# Reshaping a nanobody against a WXG100 protein

The target is a WXG100 family type VII secretion target from Ruminococcus.

Target sequence: MSEHTIRAQTEHPEEAILAFSKELGEYVDTMSRLFLQLKQEHANMHDFWRGEQYDRFSAFLDATVADAVKQLKLLHAMEGDLARKAKLLREAQRQ

Starting nanobody, numbered sequentially along the chain: QVQLQESGGGLVQAGGSLRLSCAASGNTSGVKTMGWYRQAPGKEREFVAGIFRSDPRYADSVKGRFTISRDNAKNTVYLQMNSLKPEDTAVYYCAAGALAFIFDYWGQGTQVTVSS

Folding the sequences together gives this model.
Amino acid sequence: MSEHTIRAQTEHPEEAILAFSKELGEYVDTMSRLFLQLKQEHANMHDFWRGEQYDRFSAFLDATVADAVKQLKLLHAMEGDLARKAKLLREAQRQ
Amino acid sequence: QVQLQESGGGLVQAGGSLRLSCAASGNTSGVKTMGWYRQAPGKEREFVAGIFRSDPRYADSVKGRFTISRDNAKNTVYLQMNSLKPEDTAVYYCAAGALAFIFDYWGQGTQVTVSS
Repeated sequence: MSEHTIRAQTEHPEEAILAFSKELGEYVDTMSRLFLQLKQEHANMHDFWRGEQYDRFSAFLDATVADAVKQLKLLHAMEGDLARKAKLLREAQRQ
Repeated sequence: QVQLQESGGGLVQAGGSLRLSCAASGNTSGVKTMGWYRQAPGKEREFVAGIFRSDPRYADSVKGRFTISRDNAKNTVYLQMNSLKPEDTAVYYCAAGALAFIFDYWGQGTQVTVSS
């Protein structure tokens, strides 16, 4: 973390909270794209791979992606909560 | 809570064009993906097109004929449908969500009928 970033966080906490919220949003976006890509690549393998081993792996992958989506939705909610907190702090400081 | 309102459905001749609109209202700040599904009678609902941030995706059956676009200032997504075919006949549902091409909110649907 740069000296400039540290100083901004101590003088303008709403700006630091917004910056973190933005980074969290970018993380959530990237992860959701990667899980979608993983599912799509696995589904494409069905053209060339069939049978019980494929079906068991598919079930494992589906459960794994569902758990990840659940966690990403929680992080997305936190992103929104942080943005709301920053707005409230900004309004209090305008007084 | 996000509410979605579709418009622009109707009856059109094969080969014609139609433009669907869907306006989002409520707590829209977290809506990062919007899109369209369709359901013909007796069939399962199927993905048509979606846009995550600025990245569009299309079902193979509509590529080259349909174009999705989004006006972030109006919280509105559009589906331009060209070269329409009878098999495009369906109820078209607007959908929206927070994660890439994962849809949590649904509209009531608008009927599109393509006559031969």

All structures and binding effects here are computed estimates that await experimental confirmation.

## Candidate 1

The binder bearing R to T at position 57, A to S at 98, F to Y at 101 and I to E at 102 is predicted to underperform the baseline, the starting design. Binder R57 and F101 lie against target L36, A98 against H76, and I102 against V69. A charge beside nonpolar V69 may be costly, but the candidate cannot be placed reliably.

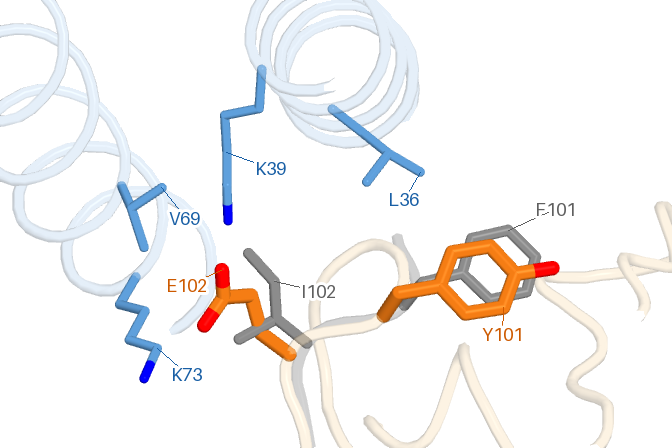
Binder changes I to E at 102 and F to Y at 101 (old gray, new orange) appear with target L36 and V69 (blue). Here and below, any dashes link polar atoms that lie close in one sampled model; the text goes by what most predictions agree on, which may be fewer bonds.

## Candidate 2

Changing L to M at position 99 and F to M at 101 weakens predicted binding. Binder L99 nestles among target S32, V69, L72 and K73, while F101 covers L36. Flexible methionines may fit less snugly, though their placement is uncertain.

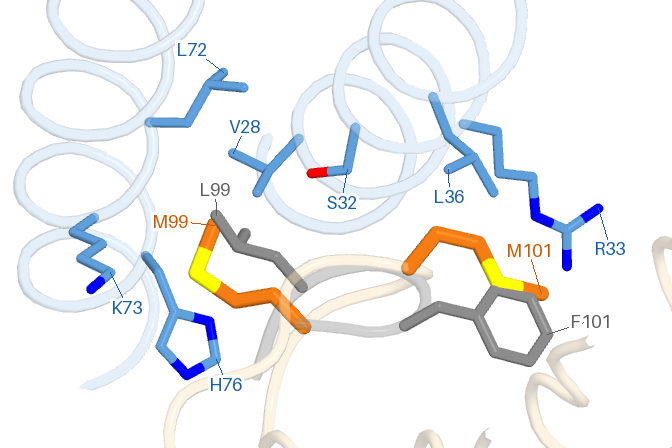
L to M at 99 and F to M at 101, with target L36 and L72.

## Candidate 3

The binder bearing L to E at position 99 and I to K at 102 is expected to stick far worse than the baseline. No dependable pose emerges. Both CDR3 residues originally touch target V69, and burying charges there probably sacrifices favorable interactions with water.

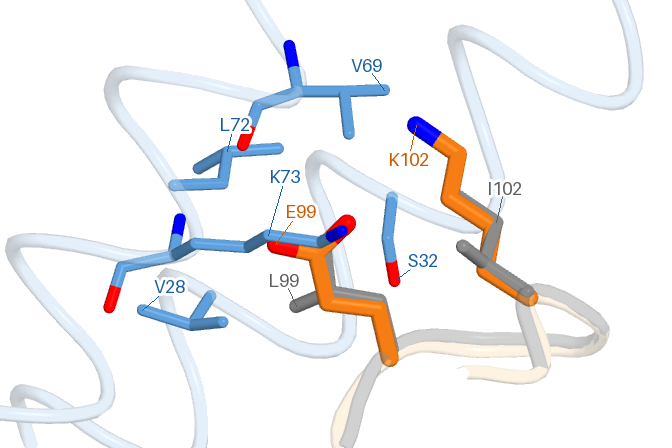
L to E at 99 and I to K at 102, overlaid on the baseline pose with target V69 and L72.

## Candidate 4

According to the prediction, F to T at position 52, R to S at 53, R to W at 57 and D to E at 104 make the binder worse at holding the target. Binder W57 still meets target L36, and E104 keeps the salt bridge to K73. However, the shorter T52 loses its hold on target D29 and R33, and S53 cannot form a salt bridge with D29. The binder shifts, and its new contacts apparently fail to compensate.

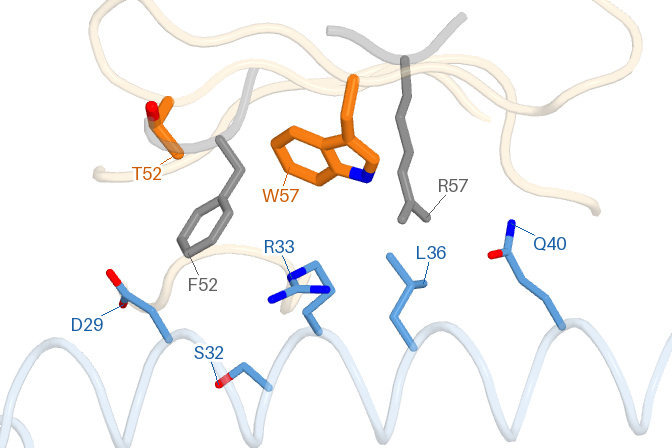
F to T at 52 and R to W at 57, with target D29, R33 and L36.

## Candidate 5

With F to I at position 52, L to K at 99 and D to N at 104 introduced, predicted affinity falls sharply. The new geometry is unresolved, but binder N104 lacks the charge that pairs with target K73, and K99 could repel that same lysine.

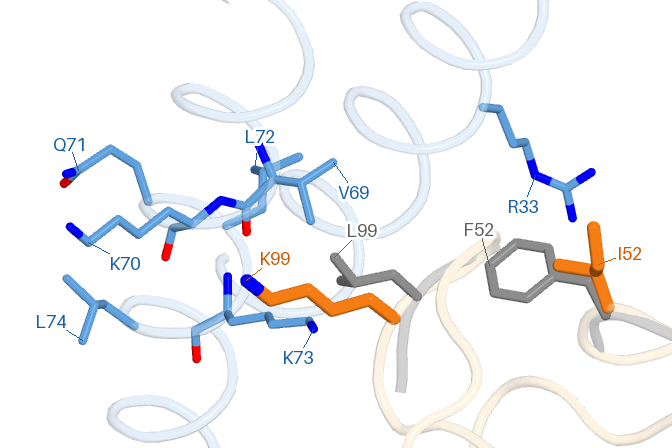
L to K at 99 and F to I at 52, overlaid on the baseline pose with target R33 and K73.

## Candidate 6

The binder bearing R to K at position 57 and L to F at 99 is predicted to underperform the baseline badly. An aromatic ring may be too bulky for leucine's place beside target V69 and L72, though no trustworthy structure confirms this.

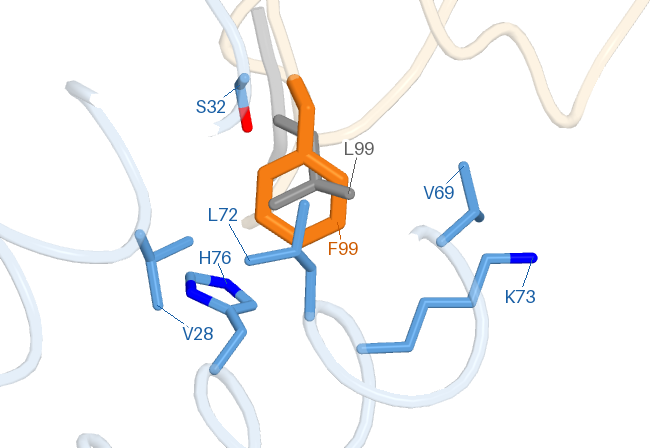
L to F at 99, with target V69, L72 and K73.

## Candidate 7

Changing D to A at position 55 and F to Y at 101 weakens computed binding. The new contacts are uncertain, but alanine cannot preserve the salt bridge from binder D55 to target R33, a plausible source of the loss.

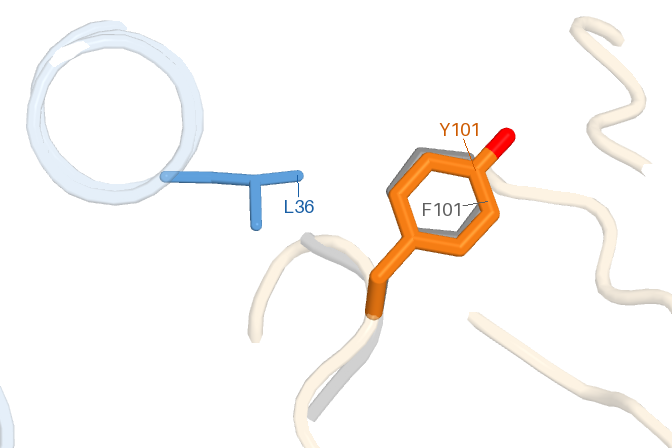
F to Y at 101, with target L36.

## Candidate 8

The binder bearing R to T at position 57, L to Y at 99 and F to Y at 101 is expected to stick much worse than the baseline. It finds no convincing pose. Crowding near target L72 by a ring at binder position 99 is again a suspect.

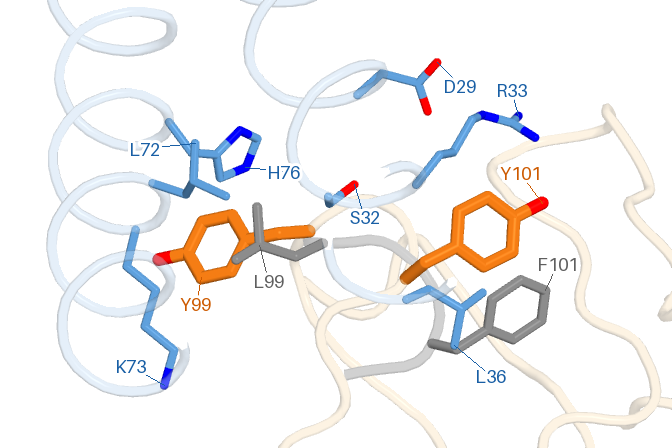
L to Y at 99 and F to Y at 101, with target L36 and L72.

## Candidate 9

In the prediction, G to D at position 30, F to Y at 52, F to R at 101 and D to F at 104 make the binder far worse at holding the target. Its placement is unclear, but the chemistry looks mismatched: the partner of nonpolar target L36 becomes charged, while that of charged K73 becomes nonpolar.

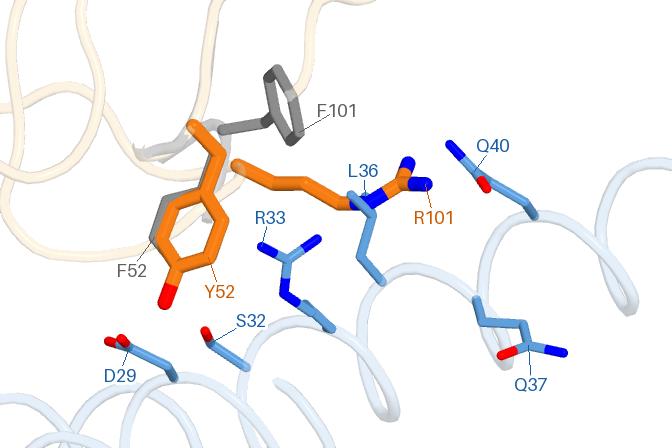
F to R at 101 and F to Y at 52, overlaid on the baseline pose with target R33 and L36.

## Candidate 10

With R to V at position 57 and F to Y at 101 introduced, predicted affinity rises. Both residues still touch target L36, and Y101 also reaches R33. Binder F47 joins them on L36, R53 gains a salt bridge to target E26, and Y58 makes a backbone hydrogen bond to Q40. Meanwhile, binder G30 and K32 release target H76 and E79, respectively.

Y101 also appears in weaker candidates, so its value may depend on its company, here a nonpolar valine suited to L36. This candidate replaces the starting design as the baseline.

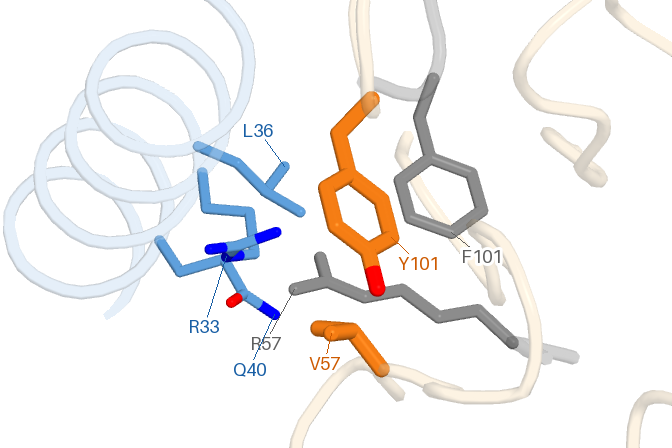
F to Y at 101 and R to V at 57, with target R33, L36 and Q40.

## Candidate 11

The binder bearing F to I at position 52, R to Y at 53, A to R at 100 and Y to M at 101 is predicted to trail far behind the baseline. Tyrosine cannot replace binder R53's salt bridges to target E26 and D29, and arginine may overfill alanine's spot against D29. Neither idea has a reliable model to test it.

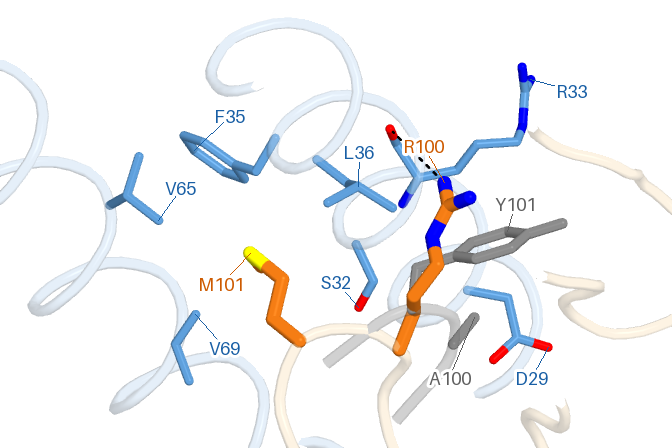
A to R at 100 and Y to M at 101, with target D29, R33 and L36.

## Candidate 12

Changing Y to F at position 58, L to F at 99 and D to Y at 104 greatly weakens predicted binding. Binder L99 now sits among target V28, L72, K73 and H76. Although the candidate's pose is doubtful, extra bulk there and the loss of D104's charge beside target K73 could both contribute.

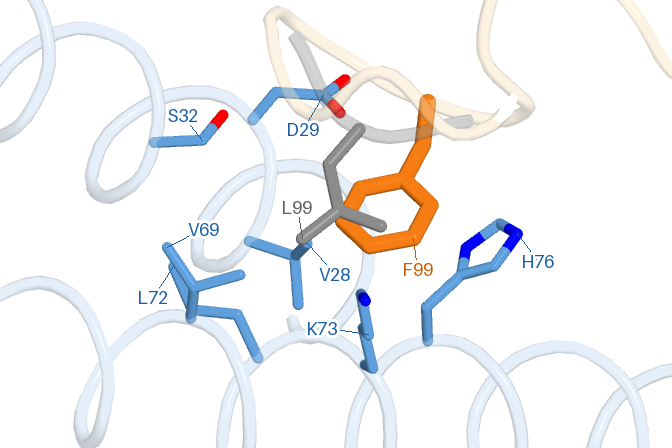
L to F at 99, with target V28, L72, K73 and H76.

## Candidate 13

The binder bearing V to R at position 57, A to P at 100 and Y to F at 101 is expected to stick far less well than the baseline. It undoes both retained changes beside target L36, and proline may distort CDR3 where it meets target D29. Its contacts remain undetermined.

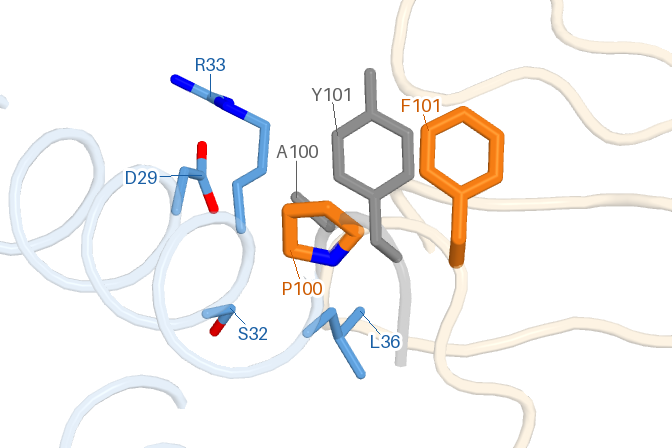
A to P at 100 and Y to F at 101, with target D29, R33 and L36.

## Candidate 14

According to the prediction, A to P at position 98, A to L at 100, Y to F at 101 and I to L at 102 leave the binder much worse at holding the target. Proline restricts the loop and L100 may crowd target D29, but without a credible pose the cause stays open.

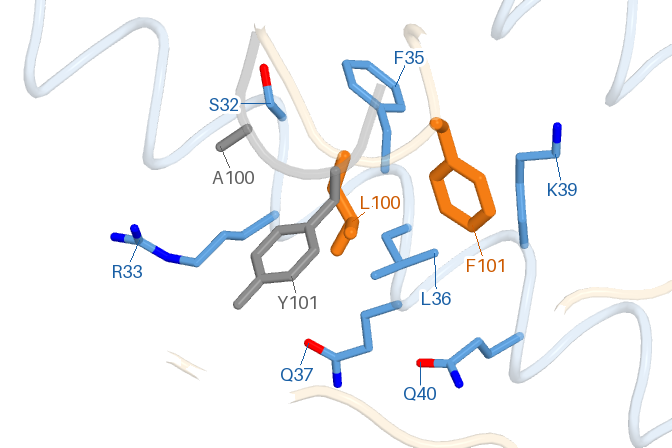
Y to F at 101 and A to L at 100, overlaid on the baseline pose with target R33 and L36.

## Candidate 15

With P to T at position 56, A to E at 98, L to N at 99 and A to V at 100 introduced, computed affinity rises. Binder N99 hydrogen-bonds to the backbone of target L72 while keeping leucine's contacts with K73 and H76. Compact and neutral, asparagine may fit where longer, aromatic or charged replacements struggle.

Binder E98 makes a backbone hydrogen bond to target H76, which alanine only grazes. V100 stays against target D29, and position 56 still has no lasting contact. Although binder R53 loses both salt bridges, all four changes enter the baseline.

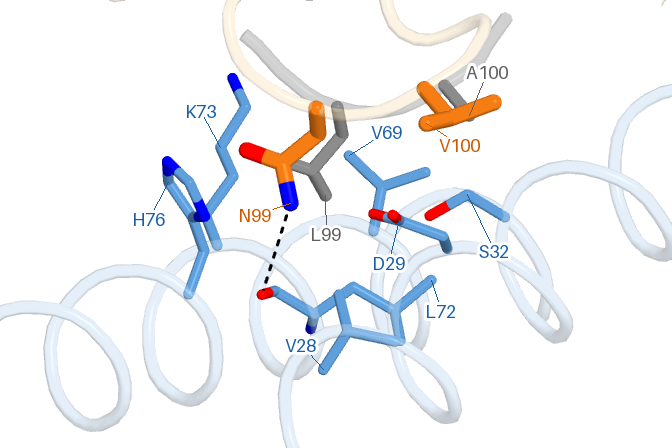
L to N at 99 and A to V at 100, with target D29, L72 and H76.

## Candidate 16

The binder bearing K to R at position 32, A to S at 59 and V to A at 100 is predicted to outperform the baseline. Binder R32 keeps lysine's salt bridge to target D29 and also rests on H76, perhaps helped by arginine's broad, flat tip. S59 still only brushes target Q40, and A100 remains against D29. Binder R53 pairs with D29 again, while E98 loses its hydrogen bond. All three changes are kept.

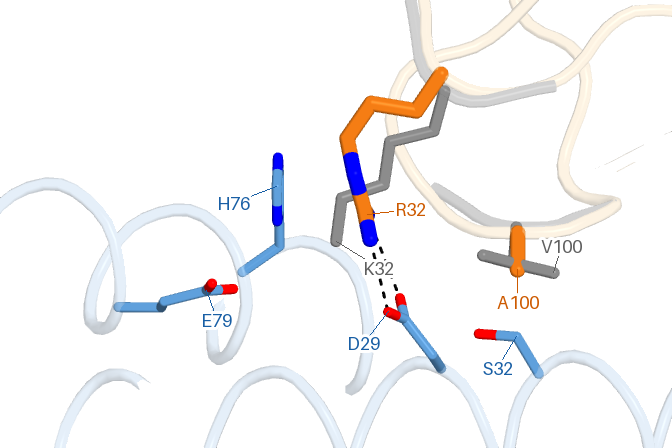
V to A at 100 and K to R at 32, with target D29 and H76.

## Candidate 17

Changing F to I at position 52, R to Q at 53, A to P at 100 and Y to F at 101 severely weakens predicted binding. Binder F52, R53 and A100 all meet target D29, so losing a ring, a charge and backbone freedom together may dismantle that patch. The resulting arrangement is uncertain.

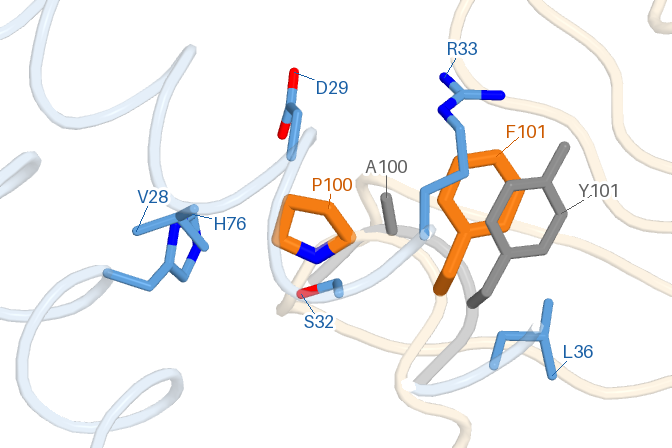
Y to F at 101 and A to P at 100, with target D29, R33 and L36.

## What this target wants

Candidate 16 is the best design, with a confidently modelled interface and far better predicted binding than the start. It carries R32, T56, V57, S59, E98, N99 and Y101.

Final sequence: QVQLQESGGGLVQAGGSLRLSCAASGNTSGVRTMGWYRQAPGKEREFVAGIFRSDTVYSDSVKGRFTISRDNAKNTVYLQMNSLKPEDTAVYYCAAGENAYIFDYWGQGTQVTVSS

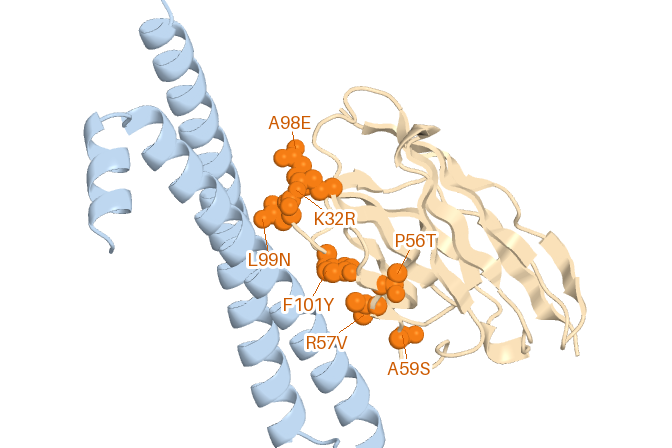
The final complex, with the target pale blue, the binder pale orange and changed side chains as orange spheres.

The predictions favor a nonpolar and aromatic cluster, binder F47, V57 and Y101, around target L36, with F52 against D29 and I102 against V69 and L72. They also favor complementary charges: binder R32 and R53 facing target D29, D55 facing R33, and D104 facing K73. Hydrogen bonds link binder Y58, D60 and the compact N99 to target Q40, N44 and L72, respectively. Position 100 appears to suit a small residue.

The predictions discourage rings or charges at binder position 99, proline or large residues at 100, charges at 101 or 102, and neutralizing the salt bridge partners. Because every candidate combines changes, each of these preferences remains an inference.